The DUF4333 domain-containing protein from Tsukamurella poses a problem of mixed chemistry. At the site considered here, where a helix end, strands and loops meet, hydrophobic side chains lie among lysines, acidic residues and exposed backbone. A binder must cover the nonpolar surface while leaving the polar groups with partners or access to water.

Target sequence: MGASTSEVSKEELESRSSEILAKEVGVTPDSVVCDGPLKAEIGGSQRCVINKGGGSIGMTATITNVQVDEAKWDVKVDDIPAGK

Starting antibody Fv: VH: DVQLQESGPSLVKPSQTLSLTCSVTGDSITHQAWSWIRKFPGNRLEYMGYVFYFGITEYNPSLKSRISITRDTSKNQYYLDLNSVTTEDTATYYCANLVKGYWGQGTLVTVSA VL: DIVLTQSPATLSVTPGNSVSLSCRASQSVSDYLHWYQQKSHESPRLLIKYDSQRMSGIPSRFRGRGRGTRFRLSINSVETEDFGMYFCQQSFGNNQTFGGGTKLEIK

Here is the predicted structure of the unmutated complex.
């Protein structure tokens, strides 16, 4: 029953990263689609794609803090469009 | 140390296009949404829209037929074009990053024959 | 559009007293509600983002509280530098909107 502290599910990563983008970057995505779950350890990372208005931009989510039943991550948006 | 500075004409005739530039120093415009806001006489603020990567924009629906916001990351600038202006477009125009709380000083644009 | 209704339109206060400014949204904006101060001939200054997160350099006498449709900005022990216009702004909807403002003036 401790699975939530071992990784962040793909669905949670996508949902919460969408909130992070809105609050930190100022863009509310149409969707965020990640390649998979995010391992809940500091420095763990996952690749995702931000979709908005028919365009796509890659991003990387990187774990910065891990607590009981909660992980936090930063979102870094790529300089280059997704699919390159 | 981040500064935004609006530039462009202070007087525009009706039916013309209002064109403004926002020059940003102290931070890169690449990874953030950058907005235009205007303040009418009488202290009413109106959000106009933002620009982001690759032409991603989101505009105030009331302006969507007349507005274009674009950017040039090599110059670290972004732009407002507002077509077919009327005297009701007279306002102080601000460029801003709303998330970071960065605002330019504003530029008054008067639309008058 | 989400309409933000600020009240009162004008609030007169003696320095040293505390005030509370109201912002009501026509539908829920979650915590995507922000507070600005604007003095004459100046740009808006972001005081509080996301309901309660005070911006760097903003005095602790400014506090935001609310969620959903009802929000308040409290200013404890108003100082003379606090007089001016206060606006709320929401970033939840597809179109961001501002309230009509509250003028805080010396009594």
């Amino acid at each position: 029953m401790g699975a939530s502290t071992s990784e962040v599910s793909k669905e949670e990563l996508e949902s919460r990263s969408s909130e992070i983008l809105a609050k930190e970057v100022g863009v509310t995505p149409d969707s965020v689609v990640c390649d998979g779950p995010l391992k809940a350890e500091i420095g763990g990372s996952q690749r995702c794609v931000i979709n908005k208005g028919g365009g796509s931009i890659g991003m990387t989510a990187t774990i910065t803090n891990v607590q009981v039943d909660e992980a936090k991550w930063d979102v870094k948006v790529d300089d280059i469009p997704a699919g390159k | 140390d981040v500064q935004l500075q609006e530039s462009g004409p202070s007087l525009v005739k009706p039916s013309q296009t209002l064109s403004l530039t926002c020059s940003v120093t102290g931070d890169s415009i690449t990874h953030q949404a950058w907005s235009w806001i205007r303040k009418f006489p009488g202290n009413r603020l109106e959000y106009m829209g933002y620009v982001f990567y690759f032409g991603i924009t989101e505009y105030n629906p009331s302006l969507k037929s007349r507005i274009s916001i674009t950017r040039d990351t090599s110059k670290n600038q972004y732009y407002l074009d507002l077509n077919s202006v009327t005297t009701e477009d007279t306002a102080t125009y601000y460029c801003a990053n709303l998330v970071k709380g960065y605002w330019g000083q504003g530029t008054l644009v008067t639309v008058s024959a | 559009d989400i309409v933000l209704t600020q009240s009162p339109a004008t609030l007169s206060v003696t320095p040293g007293n505390s005030v509370s400014l109201s912002c009501r949204a026509s539908q829920s904006v979650s915590d995507y509600l922000h507070w600005y101060q604007q003095k004459s001939h100046e740009s808006p200054r972001l005081l509080i983002k996301y309901d309660s997160q005070r911006m760097s350099g903003i005095p602790s006498r400014f506090r935001g509280r609310g969620r959903g449709t009802r929000f308040r900005l409290s200013i404890n022990s108003v100082e003379t530098e606090d007089f001016g216009m206060y606006f709320c702004q929401q970033s939840f909807g597809n179109n961001q909107t501002f309230g009509g403002g509250t003028k805080l003036e010396i009594k």

Every structure and outcome below is computed, and none rests on a measurement. Binder residues are marked HC (heavy chain) or LC (light chain), and unmarked residues belong to the target. Numbering is sequential along each chain.

## Variant 1: HC Y53L

HC Y53, in CDR-H2, rests against I57, V77 and D78 and hydrogen-bonds to the D78 backbone. With leucine in its place, interaction with the target is predicted to be favoured.

The leucine only grazes those residues and D79, but HC F54 now reaches D79 and HC I56 reaches I57. A smaller side chain may let its neighbours settle closer, repaying the lost hydrogen bond. The mutation is kept.

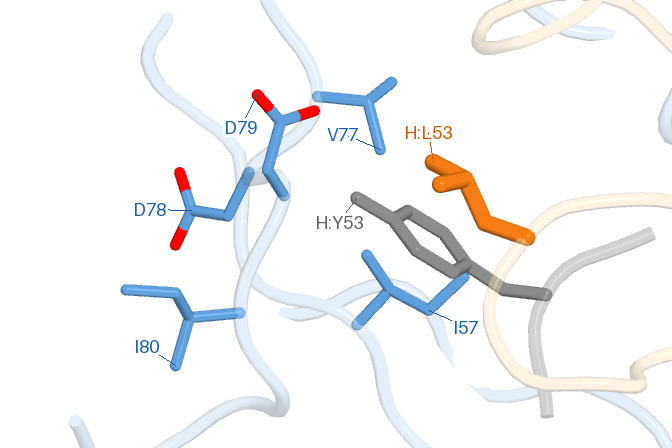
HC Y53L, with the old side chain gray, the new one orange, and target I57, V77, D78, D79 and I80 blue. Throughout, dashed lines are the polar contacts of just the one model drawn; the text follows the consensus of the predictions, so the two can differ.

## Variant 2: HC T30K, HC H31Y and LC Y32R

In CDR-H1, HC T30 has no lasting target contact, while HC H31 touches and hydrogen-bonds to D79. LC Y32, in CDR-L1, lies against K23. The predicted affinity conferred by the three mutations exceeds that of the best design so far.

HC K30 forms a salt bridge with D79, HC Y31 preserves the histidine's contacts, and HC L53 settles onto I57. LC R32 merely brushes the target. The new charge pair is a plausible contributor, though its effect is not isolated. All three are carried forward.

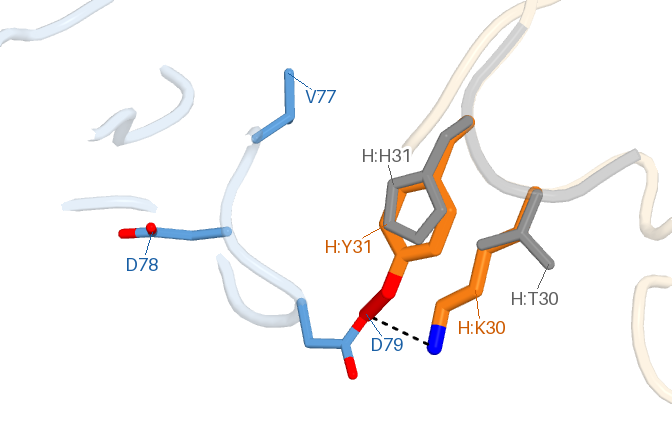
HC H31Y and HC T30K beside target V77, D78 and D79.

## Variant 3: HC F52L

The ring of HC F52, in CDR-H2, covers a hydrophobic cluster of V25, V27 and I57. In the modelled complex, leucine here is a strongly affinity-reducing change.

No reliable bound arrangement emerges, so the new contacts are unknown. Leucine is also hydrophobic, which suggests that the cluster needs the ring's breadth or flat shape. Phenylalanine stays.

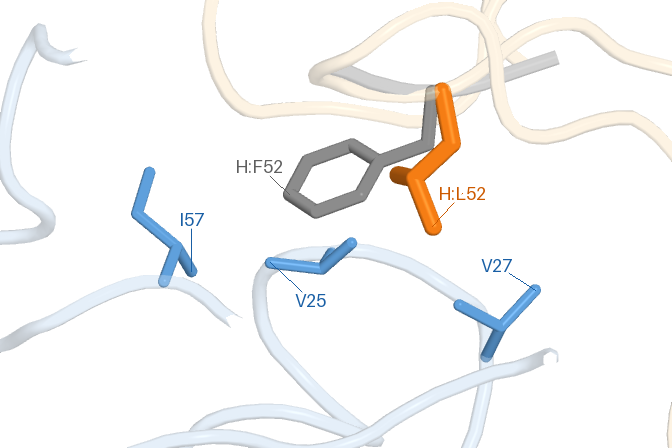
HC F52L with target V25, V27 and I57.

## Variant 4: LC R32S

Consider next serine in place of LC R32, which skims E19, A22, K23 and T28. The prediction is that this does essentially nothing to binding.

Serine makes no persistent contact, so the arginine's glancing ones probably count for little. The design retains arginine.

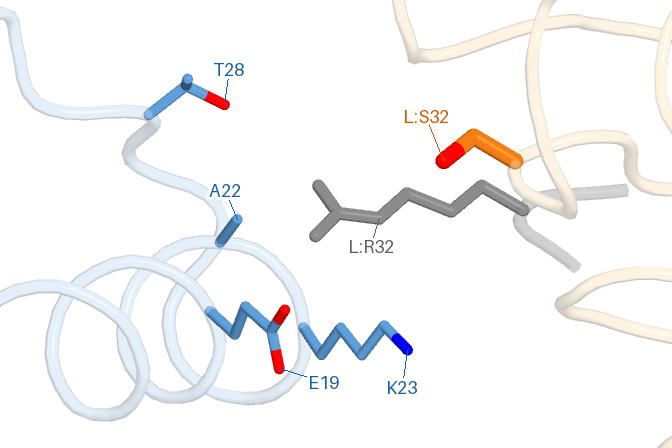
LC R32S near target E19, A22, K23 and T28.

## Variant 5: LC Y50Q

LC Y50, in CDR-L2, leans on K23 in the target helix and hydrogen-bonds to its backbone. Relative to the best design so far, glutamine makes the predicted interaction neither appreciably stronger nor weaker.

Glutamine still lies against K23 but lacks the hydrogen bond. Neither that bond nor the ring appears essential. The mutation is not adopted.

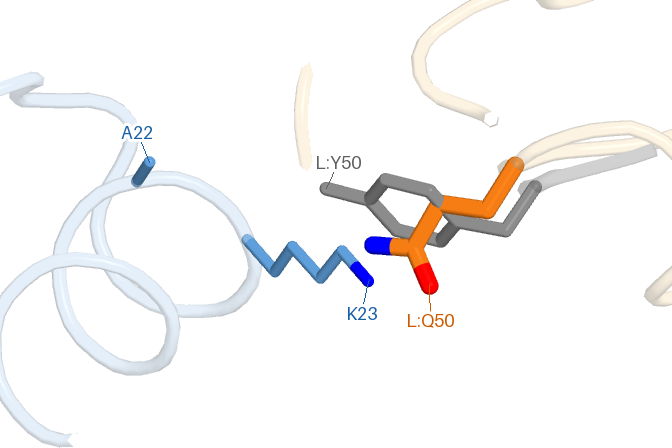
LC Y50Q beside target A22 and K23.

## Variant 6: HC F54L

HC F54, in CDR-H2, contacts I57 and the loop residues D79, I80 and P81. The leucine variant's computed binding parallels that of the best design so far.

Leucine retains I57 and P81, while HC K30 packs more closely with D79. The ring's additional contacts seem dispensable or readily offset. The design is left unchanged.

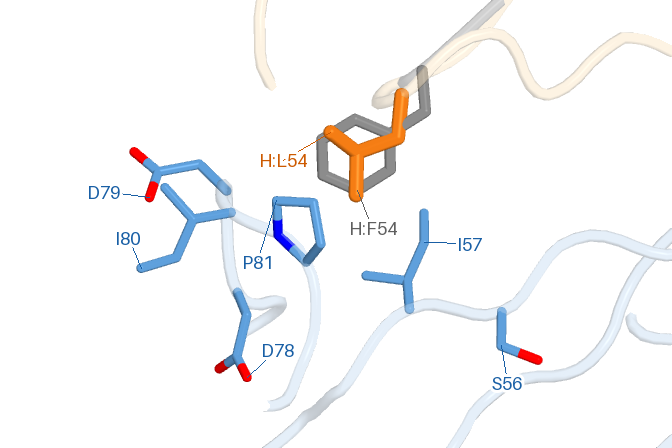
HC F54L among target I57, D79, I80 and P81.

## Variant 7: HC F52V

Valine now replaces the HC F52 ring that spans V25, V27 and I57. Under this mutation, interaction with the target is expected to be heavily disfavoured.

Valine reaches only V27, and the salt bridge from HC K30 to D79 disappears. As with leucine, a smaller aliphatic group seems unable to fill the ring's place, and the disturbance may spread to CDR-H1. Phenylalanine is retained.

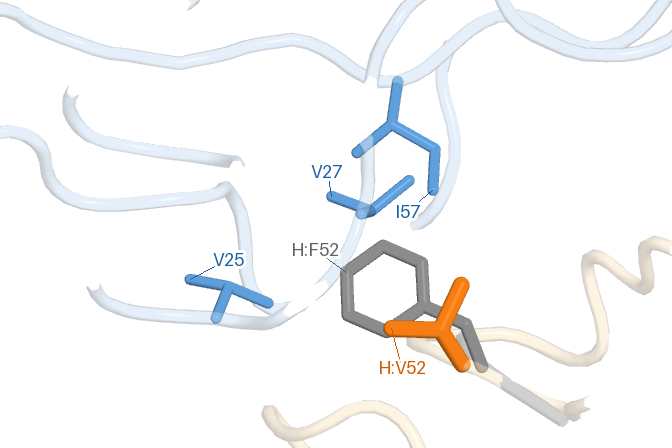
HC F52V with target V25, V27 and I57.

## Variant 8: HC A33I, HC L53K and HC I56S

HC A33, in CDR-H1, sits against G26 and shares a backbone hydrogen bond with V25. HC L53 touches I57, and HC I56 touches K52 and I57. The predicted affinity of the triple variant trails far behind that of the best design so far.

The complex cannot be modelled with confidence. Isoleucine could crowd the close backbone pairing, while lysine and serine could uncover hydrophobic surface, but these causes cannot be separated. None is kept.

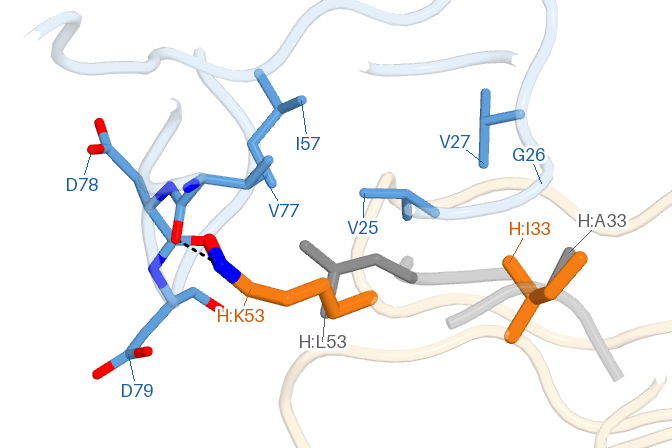
HC L53K and HC A33I near target V25, G26, I57 and V77.

## Variant 9: HC F54G

Glycine removes the HC F54 side chain that meets I57, D79, I80 and P81. For the modelled complex, this is an affinity-enhancing change.

HC G54 only grazes I57 and I80, and the interface shifts. HC Q32 gains V25, and HC Y50 trades contact with V27 for hydrogen bonds to the side chain and backbone of T28. HC Y31 loses its packing with D79, as does HC F52 with I57. Since leucine here is neutral, the gain may come from glycine's minimal size or backbone freedom. It is carried forward.

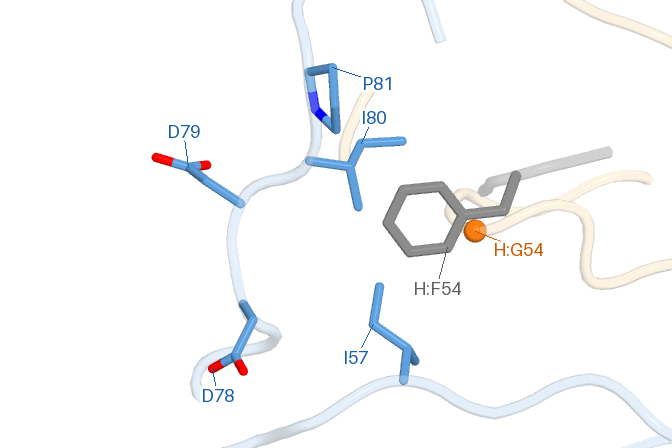
HC F54G beside target I57, D79, I80 and P81.

## Variant 10: HC Y50R

Now take HC Y50, the CDR-H2 residue hydrogen-bonded to T28, and substitute arginine. The prediction is sharply reduced binding.

No dependable bound structure is available to explain this. Arginine can donate hydrogen bonds, but a flexible, charged chain may be a poor substitute for a rigid ring beside V27. Tyrosine stays.

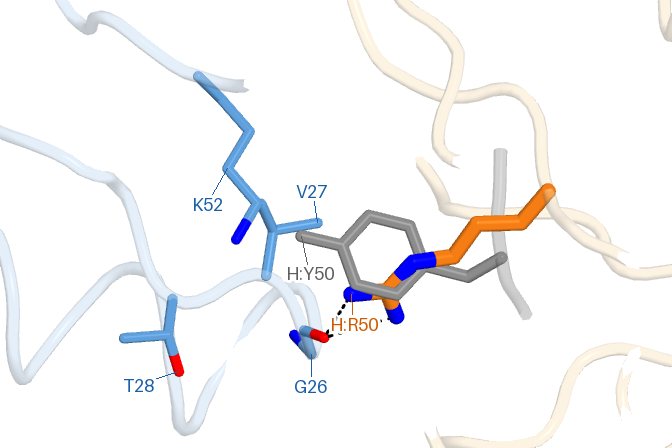
HC Y50R with target G26, V27, T28 and K52.

## Variant 11: HC T57G

HC T57, in CDR-H2, makes only marginal contact with K52. Glycine leaves the computed interaction about as strong as in the best design so far.

The marginal contact persists. HC Y50 gains V27 and HC I56 gains target G55 and S56, while HC E58 loses a hydrogen bond to T28. These shifts may cancel, and threonine remains.

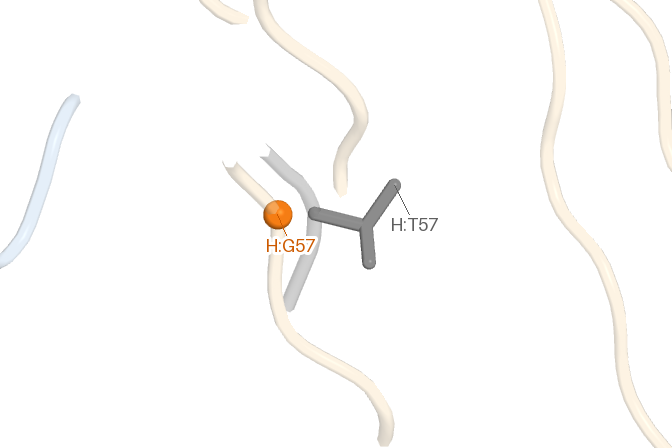
HC T57G, with no target residue close enough to be drawn.

## Variant 12: HC L53A and LC Y50L

HC L53 now lies against I57, V77 and I80, and LC Y50 against K23. In predicted binding, the double variant outperforms the best design so far.

LC L50 maintains the K23 contact, while HC A53 just brushes I57 and I80. HC G54 gains a backbone-to-backbone hydrogen bond with S56, HC I56 meets target G55, and HC Y50 meets V27. The HC K30 salt bridge and the bond from HC Y50 to the T28 side chain are lost. Less bulk may let CDR-H2 approach the target strand, although neither mutation is tested alone. Both are kept.

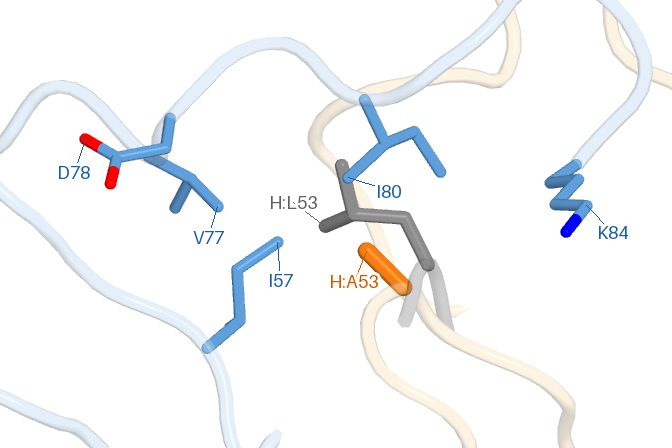
HC L53A near target I57, V77, D78, I80 and K84.

## Variant 13: HC F52Y, HC A53D and HC V99A

HC F52 covers V25, V27 and V77, HC A53 skims I57 and I80, and HC V99, in CDR-H3, rests on K23 and E24. Under these mutations, interaction is predicted to be disfavoured.

HC Y52 keeps V25 and V27 but loses V77, HC D53 presses on I57, and HC A99 scarcely reaches the helix. Framework residue HC R71 also loses its packing with K84. Polar groups on hydrophobic surface and reduced helix coverage could each be costly. The set is discarded.

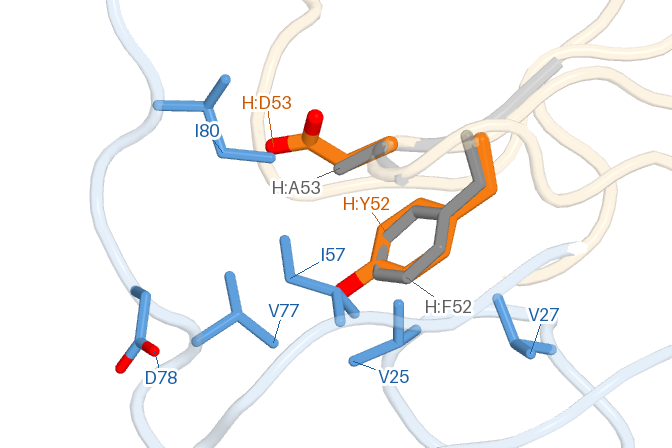
HC F52Y and HC A53D among target V25, V27, I57 and V77.

## Variant 14: HC G55L, HC I56F and LC S91N

In CDR-H2, HC G55 grazes target G55, and HC I56 lies along target K52, G55 and S56. LC S91, in CDR-L3, brushes T28. The expected affinity of this combination trails that of the best design so far.

HC F56 adds I50 and I57, and HC K30, HC Y31 and HC A53 pack against I80. HC L55 finds no stable partner, and LC N91 only skims A22. The backbone bond between HC G54 and S56 is lost, which may outweigh the added packing. None is adopted.

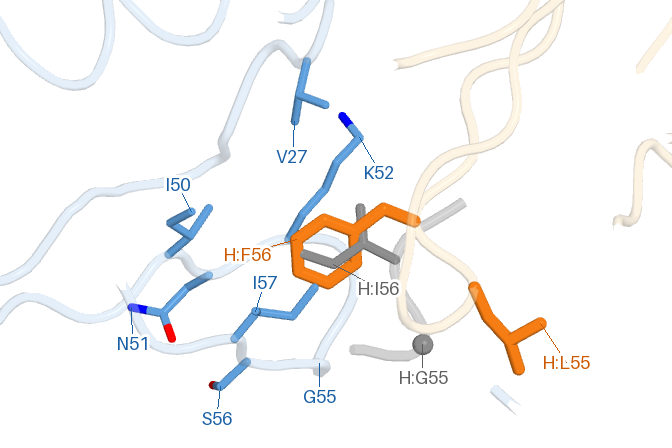
HC I56F and HC G55L beside target I50, K52, G55, S56 and I57.

## Variant 15: HC Q32F, HC A53I and HC V99I

HC Q32, in CDR-H1, touches V25 and hydrogen-bonds to the E24 backbone. HC A53 lightly meets I57 and I80, and HC V99 contacts K23 and E24. Together, the three larger side chains are predicted to be an affinity-reducing change.

HC I53 packs against I57 and I80, HC I99 shifts to E24 and G26, and the HC K30 salt bridge returns. HC F32 retains V25 but cannot supply glutamine's hydrogen bond. That loss at the helix end, or crowding, may explain the result. The set is not kept.

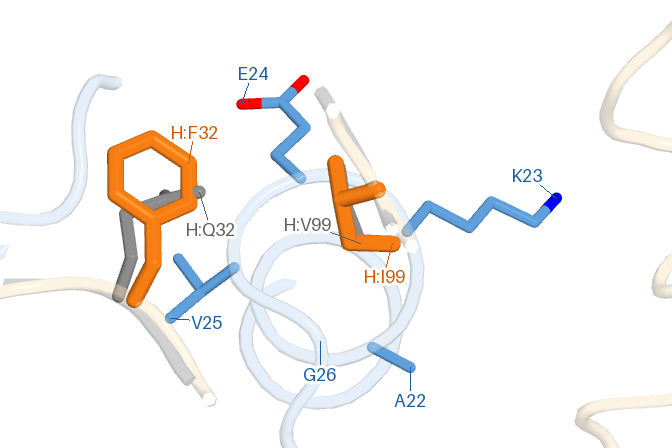
HC V99I and HC Q32F with target K23, E24, V25 and G26.

## Variant 16: HC G55K, HC I56F and LC S91Y

Consider again HC G55 and LC S91, which graze target G55 and T28 respectively, and HC I56, which lies along target K52, G55 and S56. With these substitutions, the prediction is greatly reduced binding.

HC K55 hydrogen-bonds to the S56 backbone, HC F56 again adds I50 and I57, and LC Y91 touches K23 and G26 and bonds to the K23 backbone. However, HC Q32 loses E24 and V25, and HC A33 loses G26. The tyrosine may displace CDR-H1 from the helix end, though the other mutations could share the blame. None is kept.

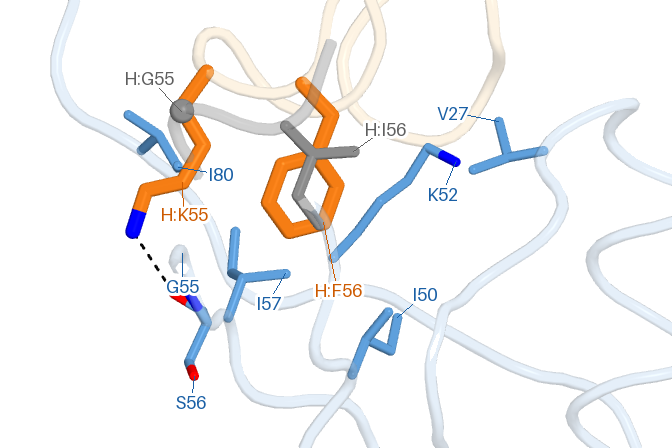
HC I56F and HC G55K beside target I50, K52, G55, S56 and I57.

## The resulting design

Variant 12 is the best overall, with a confidently modelled interface and predicted binding far better than at the start. It carries HC T30K, HC H31Y, HC Y53A, HC F54G, LC Y32R and LC Y50L.

Final sequence: VH: DVQLQESGPSLVKPSQTLSLTCSVTGDSIKYQAWSWIRKFPGNRLEYMGYVFAGGITEYNPSLKSRISITRDTSKNQYYLDLNSVTTEDTATYYCANLVKGYWGQGTLVTVSA VL: DIVLTQSPATLSVTPGNSVSLSCRASQSVSDRLHWYQQKSHESPRLLIKLDSQRMSGIPSRFRGRGRGTRFRLSINSVETEDFGMYFCQQSFGNNQTFGGGTKLEIK

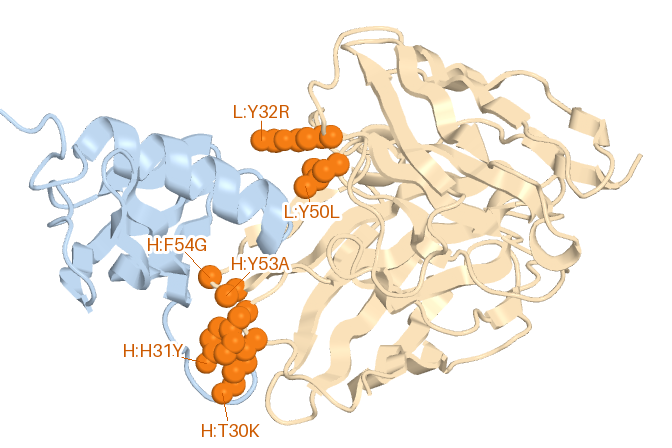
The final complex, with the target pale blue, the binder pale orange, and side chains that differ from the start as orange spheres.

The predictions favor an aromatic centre, with HC F52 over V25, V27 and V77 and HC Y50 beside V27. Next to it they favor small residues, HC A53 and HC G54, which appear to allow backbone pairing with S56. At the helix end, the preferred design has a hydrogen-bonding HC Q32, a small HC A33 and a compact hydrophobic HC V99, while aliphatic HC I56 lines the strand. The evidence for these four comes only from combined mutations.

Around this centre, acidic HC E58 and LC D31 pair with K52 and K23, HC Y31 bonds to D79, and framework residues HC R71 and HC T73 hold the backbone of the target's tail, although none is tested alone. LC positions 32 and 50 appear tolerant. The predictions argue against replacing the central rings, and against adding bulk that gains contact at the expense of hydrogen bonds to the target's backbone.